Antibody edits against a phage tail assembly chaperone protein

The surface that this antibody Fv covered on the phage tail assembly chaperone protein had two parts: an exposed beta strand and a neighbouring helical stretch, with hydrophobic side chains between them and polar ones around the rim. All structures and binding effects described here came from a model's predictions, and none was measured at the bench.

Target sequence: MPIAYTWQFDSLDVFPTYQTVTDAVESMHWRLTADDGLGHQAQAYGEQKTGPIDVNDFIPYDDLTLADVQGWCETQMGPDLDAVKAVLVGQINEQISPTVVSLPPPW

Starting antibody: VH: EVQLVESGGGVVQPGGSLRLSCAASGFTFSNNEMHWVRQAPGKGLEWVSVISPDGSSTYYADSVKGRFSISRDDSKNSLYLQMNSLRTEDTALYYCAKSFRFRFKKDFPGPIFMKVWGQGTTVTVSS VL: QSVLTQPPSASGTPGQRVTISCSGSSSNIGSNSVNWYQQLPGTAPKLLIYSNSNRPSGVPDRFSGSKSGTSASLAISGLQSEDEADYYCAAWDSSNRWVFGGGTKLTVL

Backbone model:
């Protein structure tokens, strides 16, 4: 079963007023969950700024979708997204085959 | 194309000051931690300093603490290192580098790696 | 204050497998991911391995990394003449600083 990746955004930081627009997203508090469908999960999270805000290509806050924000976040991460995913896979593999485990005493 | 270009190196006497700059292009500068790493002639790599993406956190190697100050100006896509009270052992090639940081599962920092490096600028401190 | 310990040199012949060790402490390698950097003569360091064992795009799969306890290892299989370089391990330390190994000069004989 391939790893499934799910994006969530805990919050978005906005400029309440930015040039001619309101509630323009400045930062995205992202969360990415990897799930192997076999009972193993790993999760990463962080912050990404949207970069320059183009008021001429603006989506009002109440019209934003997960897909919109996910697209911005993935664009800003660029190649670093592959690194995030690779680390999450490593965390899942460690759960499947831990290098060190703690056992109770055999008595 | 992601690029980092250092400048501001030169020859100074002990006790002198220099300000290094690192010009960034090809990425949203404010999303990245930025580092200075140095390498004395014929020696290994020595980390010098890091600044957080928003500039609120800075950390320094013990060898430079109190003498060097890292800063950034996101409006100019530039990283700086102000070096005061320079010593001969500060003689090195100074690199800037960017890293990507994230967290996982708990509040512990995730892996940090300096993927993109500049070519370096040479600082020589001699009498 | 923590210094990661690497052998100062290593060597091999083309086609062989060479390993480079990196020894640290619980405050750095024991608690944090290990990165490896390759530095060819006269060039800036290049990220070779991140997060203990991951390769960035463009790094051949003959380079591999591993971590056990407070130690890490870089392995190079199928050694080639262009692998002649200096290699550094690095990790974050709980004292809020990066620490590097002293570097290993790899010679391809």
């Amino acid at each position: 079963m391939p790893i499934a990746y799910t994006w969530q955004f805990d919050s978005l930081d906005v400029f309440p007023t930015y040039q001619t627009v309101t509630d323009a997203v400045e930062s995205m508090h992202w969360r990415l969950t990897a799930d192997d469908g076999l009972g193993h999960q790993a999760q990463a999270y962080g912050e990404q700024k949207t970069g320059p805000i183009d008021v001429n290509d603006f989506i009002p806050y109440d019209d934003l979708t997960l897909a919109d924000v996910q697209g911005w976040c993935e664009t800003q991460m660029g190649p670093d997204l592959d690194a995030v995913k690779a680390v999450l896979v490593g965390q899942i593999n460690e759960q499947i085959s831990p290098t060190v485990v703690s056992l109770p005493p055999p008595w | 194309e992601v690029q980092l270009v250092e400048s501001g190196g030169g020859v100074v006497q002990p006790g002198g000051s220099l300000r290094l700059s690192c010009a960034a292009s090809g990425f949203t500068f404010s999303n990245n931690e930025m580092h200075w790493v140095r390498q004395a002639p014929g020696k290994g790599l020595e980390w010098v300093s890091v600044i957080s993406p928003d500039g609120s956190s800075t950390y320094y190697a013990d060898s430079v603490k109190g003498r060097f100050s890292i800063s950034r100006d996101d409006s100019k896509n530039s990283l700086y290192l102000q070096m005061n009270s320079l010593r001969t052992e500060d003689t090195a090639l100074y690199y800037c580098a960017k890293s990507f940081r994230f967290r996982f599962k708990k509040d512990f920092p995730g892996p940090i790696f300096m993927k993109v490096w500049g070519q370096g600028t040479t600082v020589t401190v001699s009498s | 204050q923590s210094v990661l310990t690497q052998p100062p040199s290593a060597s091999g012949t083309p086609g062989q497998r060479v390993t480079i060790s990196c020894s640290g402490s619980s405050s750095n390698i024991g608690s944090n991911s290990v990165n490896w950097y390759q530095q060819l003569p006269g060039t800036a360091p290049k990220l070779l391995i991140y997060s203990n064992s991951n390769r960035p795009s463009g790094v051949p799969d003959r380079f591999s990394g591993s971590k056990s306890g407070t130690s890490a290892s870089l392995a190079i299989s199928g050694l080639q003449s262009e692998d002649e370089a200096d290699y550094y391990c690095a990790a974050w330390d709980s004292s809020n600083r990066w620490v590097f190994g002293g570097g290993t000069k790899l010679t391809v004989l």

Residues are numbered sequentially along each chain, not by an antibody numbering scheme. At the start, heavy-chain CDR-H3 made most of the contacts. Its F100 and F102 between them covered target W30, A44, M77, D80, V84 and V87, and the backbone of its R103 paired with that of target Y45. In CDR-H1, heavy-chain T28, S30 and N31 met target Q48, K49 and Q76. Light-chain Y50 rested against target A83. Each variant was compared with its parent, meaning the best design up to that point.

For heavy-chain R103Y, the model expected binding to rise. Arginine and tyrosine both lay against target Y45 and kept the backbone pairing with it. A plausible reading is that an aromatic ring made a better partner for the target's ring than a long, flexible, charged side chain. Nearby, heavy-chain F100 gained contact with target W30 and Q48, and the backbone of heavy-chain D107 formed a hydrogen bond to target Y45. This variant became the parent.

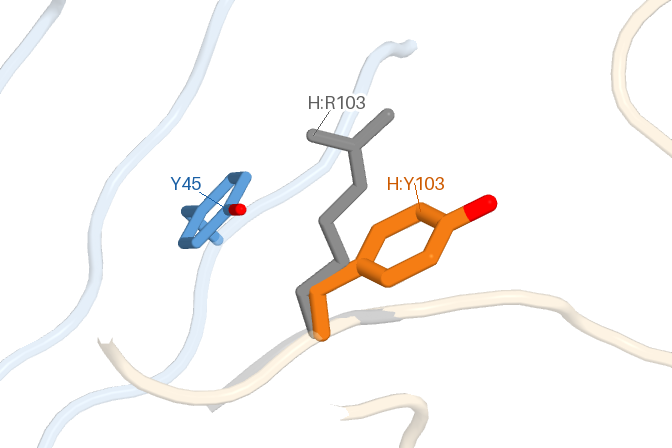
Heavy-chain R103Y beside target Y45, with the old side chain in gray, the new one in orange and the target in blue. Dashes in these pictures mark polar contacts in a single prediction; a bond that most other predictions lack is treated as absent in the text.

Given heavy-chain K115R, the model predicted improved binding. The lysine, in CDR-H3, had only grazed target P79 and D80 in the helical stretch. Arginine settled against P79 and formed a salt bridge with D80, probably helped by its longer reach and a flat guanidinium group well suited to a carboxylate. CDR-H1 shifted too: heavy-chain T28 picked up target Q48 and K49, while heavy-chain N31 traded its hydrogen bond to target Q76 for one to the backbone of E47. Heavy-chain F100 lost target Q48. The edit was kept, so the parent now carried Y103 and R115.

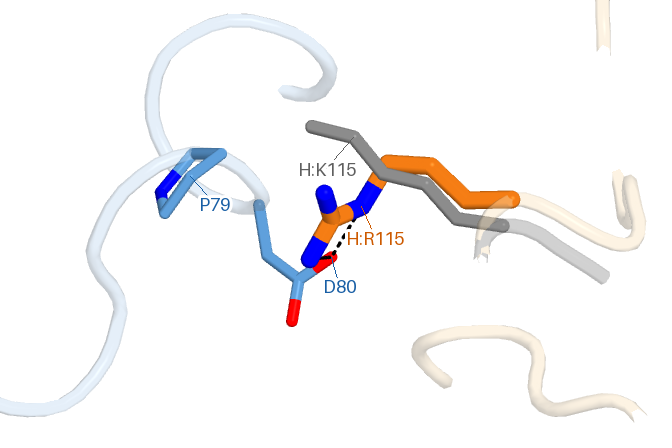
Heavy-chain K115R with target P79 and D80.

With heavy-chain Y103L, the predicted hold on the target loosened. Leucine still touched target Y45 and preserved the backbone pairing, so the difference may have lain in the quality of the packing once the flat ring was gone. Several CDR-H1 contacts gained with the previous edit also disappeared, although new ones formed, including heavy-chain T28 against target G51. Tyrosine stayed.

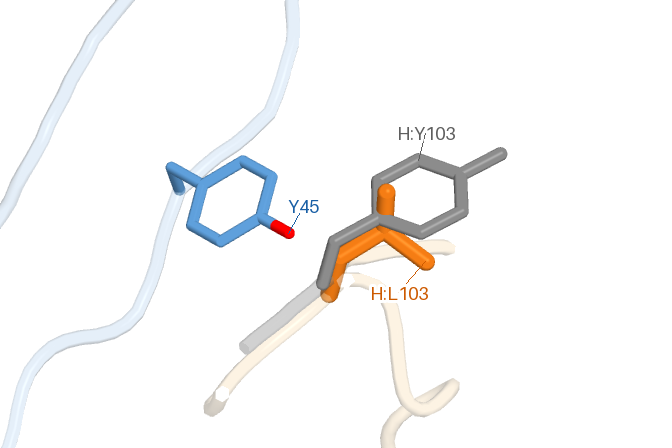
Heavy-chain Y103L next to target Y45.

For heavy-chain R115Q, binding was expected to fall. Glutamine is shorter and neutral, and it only brushed target P79, D80 and A83. Losing both the salt bridge and the close fit against the proline was the likely cost. Heavy-chain N31 also lost its hydrogen bond to target Q48, and the parent was retained.

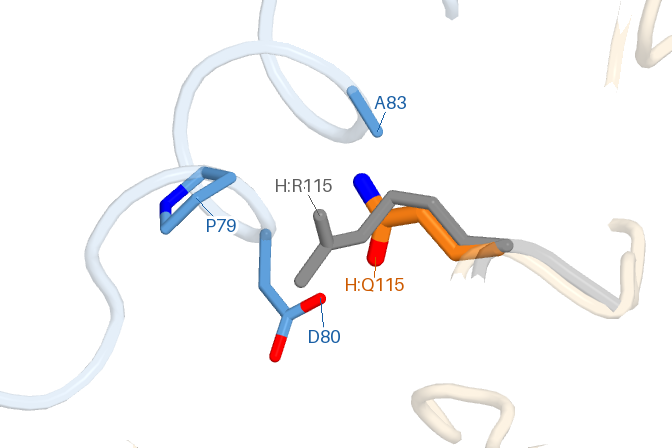
Heavy-chain R115Q with target P79, D80 and A83.

Given heavy-chain Y103I, the model expected greatly diminished binding. The contacts did not explain a drop this large, since isoleucine kept both the backbone pairing and the side-chain contact with target Y45. Its branch close to the backbone may have made it fit against the ring even less well than leucine did. Hydrophobicity alone appeared insufficient here, and the edit was discarded.

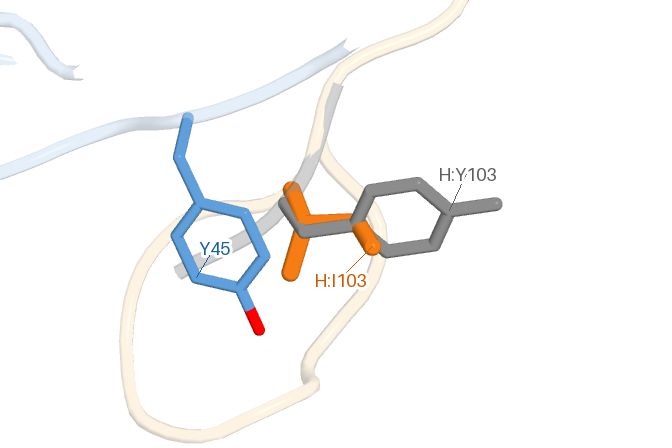
Heavy-chain Y103I beside target Y45.

With heavy-chain F104I, the modelled hold was essentially unchanged. The phenylalanine in the parent lay against target V87 and Q91, further along the helix, whereas isoleucine kept only Q91. In the same loop, heavy-chain K105 gained a backbone hydrogen bond to target Y45 and heavy-chain D107 lost a hydrogen bond to that residue. The position seemed not to need a ring, but the edit offered no clear gain and was not kept.

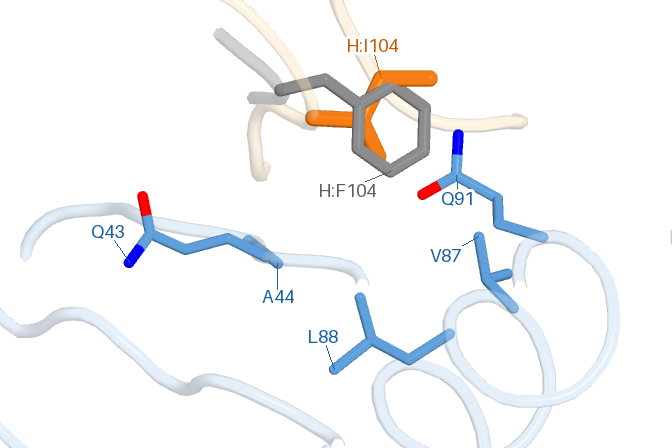
Heavy-chain F104I among target Q43, A44, V87, L88 and Q91.

For light-chain Y50S, the model expected binding to fall. This framework tyrosine had rested on target A83, and serine made no lasting contact with the target. An alanine barely projects from its helix, so it presumably took a large side chain to cover it from this distance. The tyrosine remained.

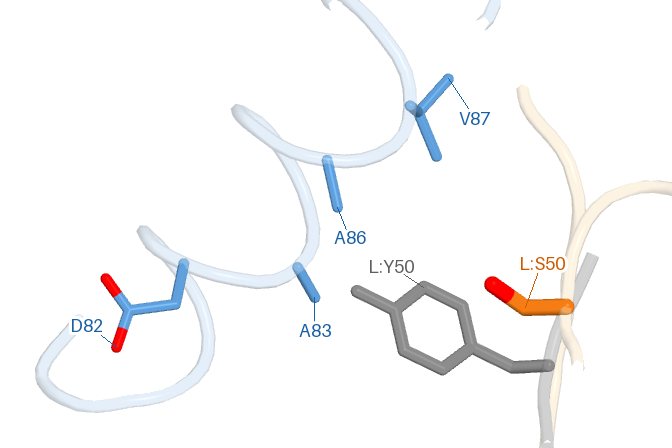
Light-chain Y50S facing target D82, A83, A86 and V87.

Given heavy-chain Y103F, predicted binding was about the same. Phenylalanine reproduced the backbone pairing and the contact with target Y45. Set beside the poorer predictions for arginine, leucine and isoleucine, this suggested that the aromatic ring mattered and the hydroxyl added little. The parent kept its tyrosine.

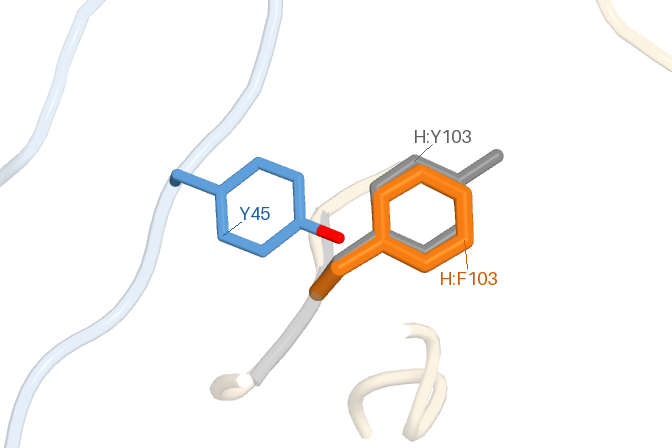
Heavy-chain Y103F next to target Y45.

With heavy-chain F113Y, the predicted hold loosened. This CDR-H3 ring still lay on target A83, and the new hydroxyl formed a hydrogen bond to target D80. Elsewhere, heavy-chain F102 gained target A83, but heavy-chain F100 lost target W30 and heavy-chain T28 lost its hydrogen bond to target Q48. The hydroxyl may have crowded an aspartate already paired with heavy-chain R115, or cost more to pull out of water than its bond repaid. The edit was dropped.

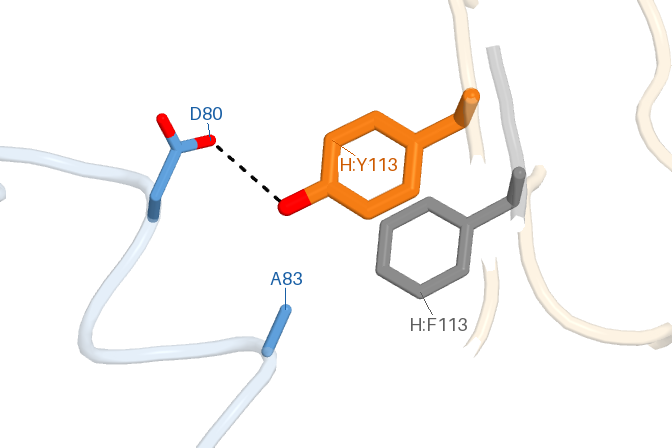
Heavy-chain F113Y with target D80 and A83.

For heavy-chain F104L, the model expected binding to rise. Leucine kept target V87 and Q91 and added A44, so it spanned the helix and the strand. Isoleucine, with the same atoms, had reached only Q91, which pointed to shape as the explanation: leucine branches further from the backbone and seemed to fit this nook better than either alternative. Heavy-chain D107 gave up its backbone hydrogen bond to target Y45. The variant became the parent, carrying Y103, L104 and R115.

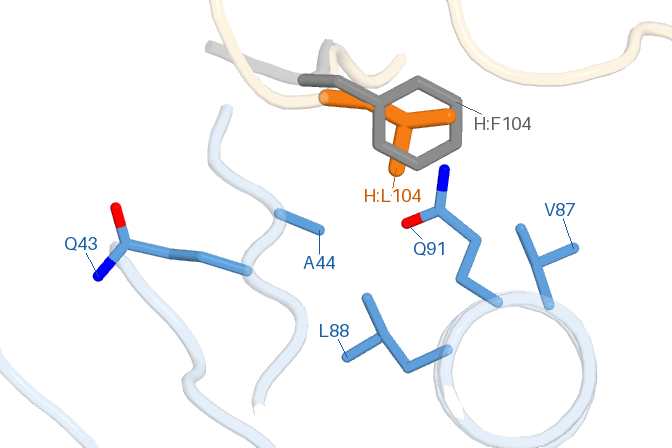
Heavy-chain F104L among target Q43, A44, V87, L88 and Q91.

Given heavy-chain R115Y, the model predicted sharply diminished binding. Tyrosine lay against target P79 and D80 and donated a hydrogen bond to D80, but a neutral hydroxyl was apparently a poor substitute for the salt bridge. In CDR-H1, the hydrogen bonds from heavy-chain T28 to target Q48 and from heavy-chain N31 to the backbone of target E47 were lost, while N31 gained contact with target K49. Arginine stayed.

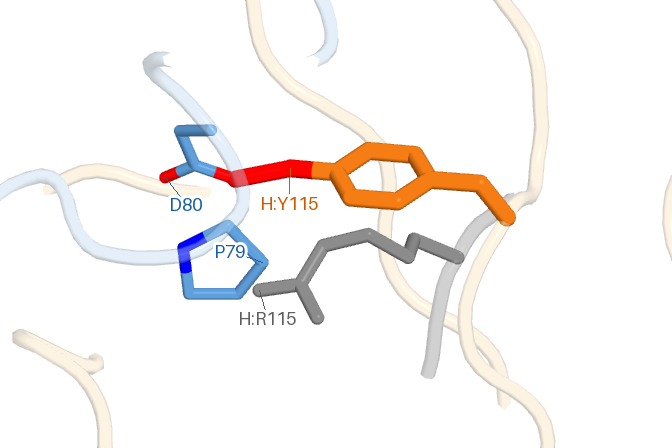
Heavy-chain R115Y with target P79 and D80.

With heavy-chain R115H, the modelled hold loosened greatly. Histidine formed a hydrogen bond to target D80 but no longer lay against P79. Short and mostly uncharged at neutral pH, it probably supplied neither the reach nor the charge of arginine. It was not carried forward.

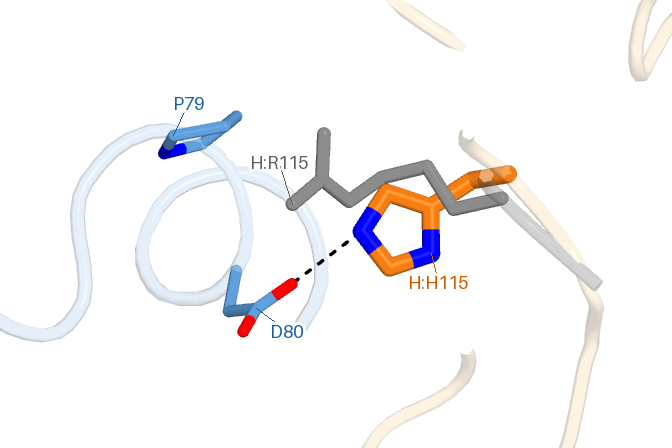
Heavy-chain R115H beside target P79 and D80.

For heavy-chain F108L, the model expected binding to hold about level. Neither side chain made a persistent contact with the target, so there was little to gain or lose at the interface, even within CDR-H3. The parent was left as it was.

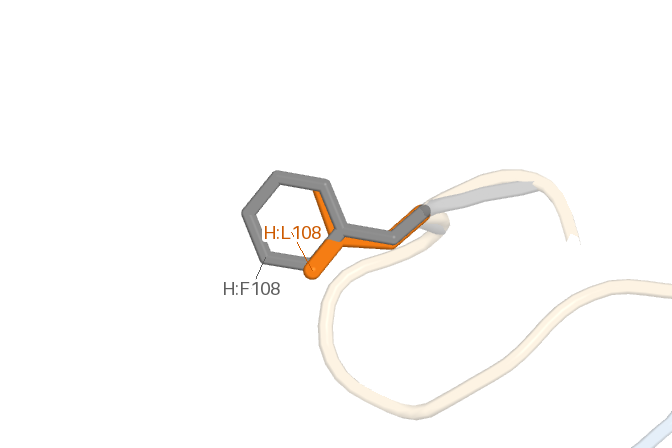
Heavy-chain F108L, with no target residue near enough to be drawn.

Given heavy-chain T28H, the model expected binding that was largely unaltered. Threonine had formed hydrogen bonds to target Q48 and Q76 and touched K49. Histidine gave those up and lay against target G51 and P52 instead, while heavy-chain N31 gained contact with target E47. The exchange seemed to balance out, as can happen at a rim where water competes for hydrogen bonds. Threonine was retained.

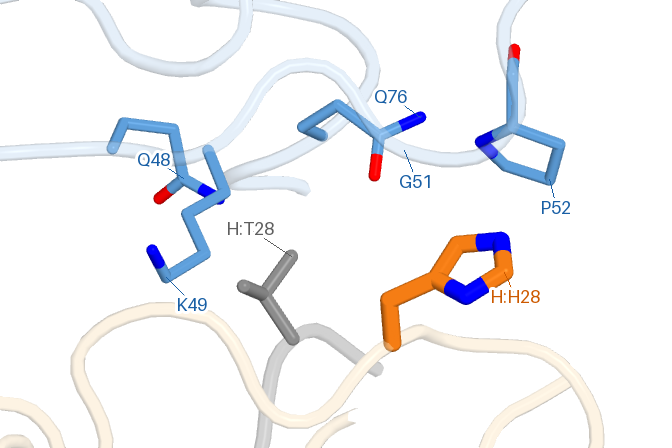
Heavy-chain T28H with target Q48, K49, G51, P52 and Q76.

With heavy-chain R115W, the predicted hold became much looser. Tryptophan covered target P79 and formed a hydrogen bond to D80, yet had no charge to offer. Light-chain Y50 moved from target A83 to A86, and heavy-chain T28 lost target K49. Tryptophan, tyrosine and histidine all fared worse than glutamine, which was also neutral, so a rigid ring may have carried its own penalty here. The edit was rejected.

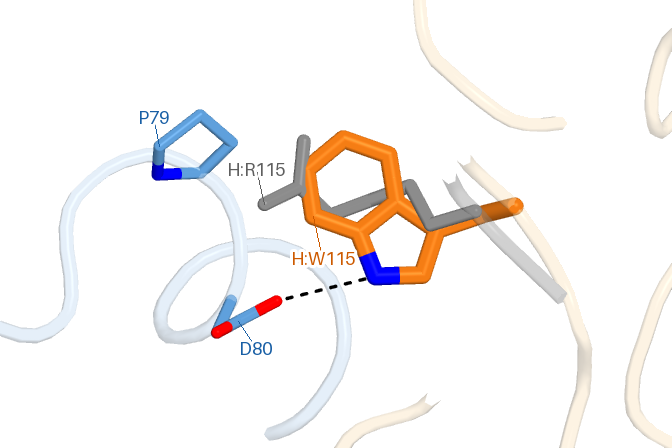
Heavy-chain R115W with target P79 and D80.

For heavy-chain R115K, the model expected binding to fall. The original lysine again made only glancing contact with target P79 and D80, and a regained backbone hydrogen bond from heavy-chain D107 to target Y45 did not make up for it. Since the positive charge was preserved, arginine's advantage appeared to depend on its geometry as well. The parent stood.

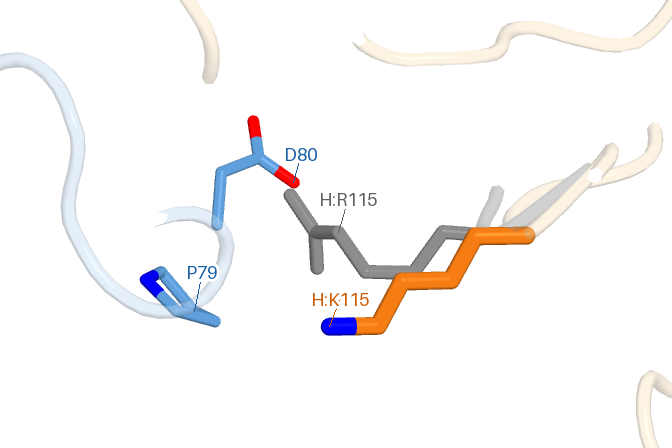
Heavy-chain R115K beside target P79 and D80.

The best design overall therefore carried heavy-chain R103Y, F104L and K115R. It was predicted to bind far better than the starting antibody, and the model was confident in its interface.

Final antibody: VH: EVQLVESGGGVVQPGGSLRLSCAASGFTFSNNEMHWVRQAPGKGLEWVSVISPDGSSTYYADSVKGRFSISRDDSKNSLYLQMNSLRTEDTALYYCAKSFRFYLKKDFPGPIFMRVWGQGTTVTVSS VL: QSVLTQPPSASGTPGQRVTISCSGSSSNIGSNSVNWYQQLPGTAPKLLIYSNSNRPSGVPDRFSGSKSGTSASLAISGLQSEDEADYYCAAWDSSNRWVFGGGTKLTVL

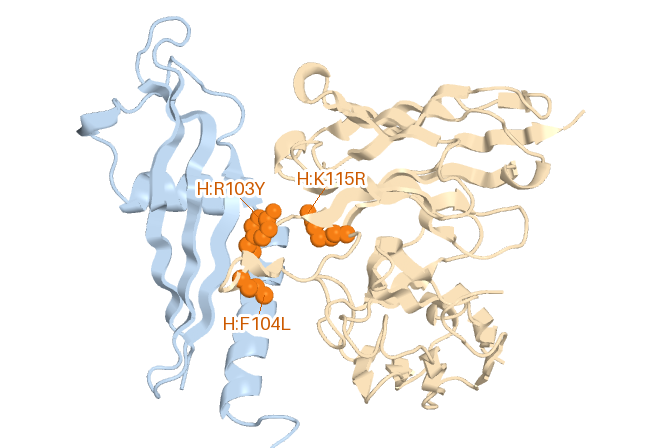
The whole final complex, with the target in pale blue, the antibody in pale orange and the side chains that differ from the start as orange spheres.

The predictions favored a binder that engaged strand and helix together. Heavy-chain F100 and F102 covered the hydrophobic centre around target W30, A44, M77, V84 and V87, heavy-chain P111 touched V87, and heavy-chain K98 formed another salt bridge with D80 in the final model, though none of these was varied. At heavy-chain 103, the preference was for an aromatic ring, tyrosine or phenylalanine, against target Y45, on top of the backbone pairing. At heavy-chain 104 it was for leucine, bridging target A44, V87 and Q91. At heavy-chain 115 it was for arginine, lying on target P79 and pairing with D80. Target A83 was best served by keeping heavy-chain F113 and light-chain Y50, while heavy-chain 28 and 108 each tolerated the one replacement tried.

The choices the model disfavored were aliphatic side chains at heavy-chain 103, especially isoleucine, an added hydroxyl at heavy-chain 113, shrinking light-chain 50 to serine, and every replacement tried for the arginine at heavy-chain 115, rings most of all. Around target D80, the predictions favored a well-placed salt bridge over a neutral hydrogen bond.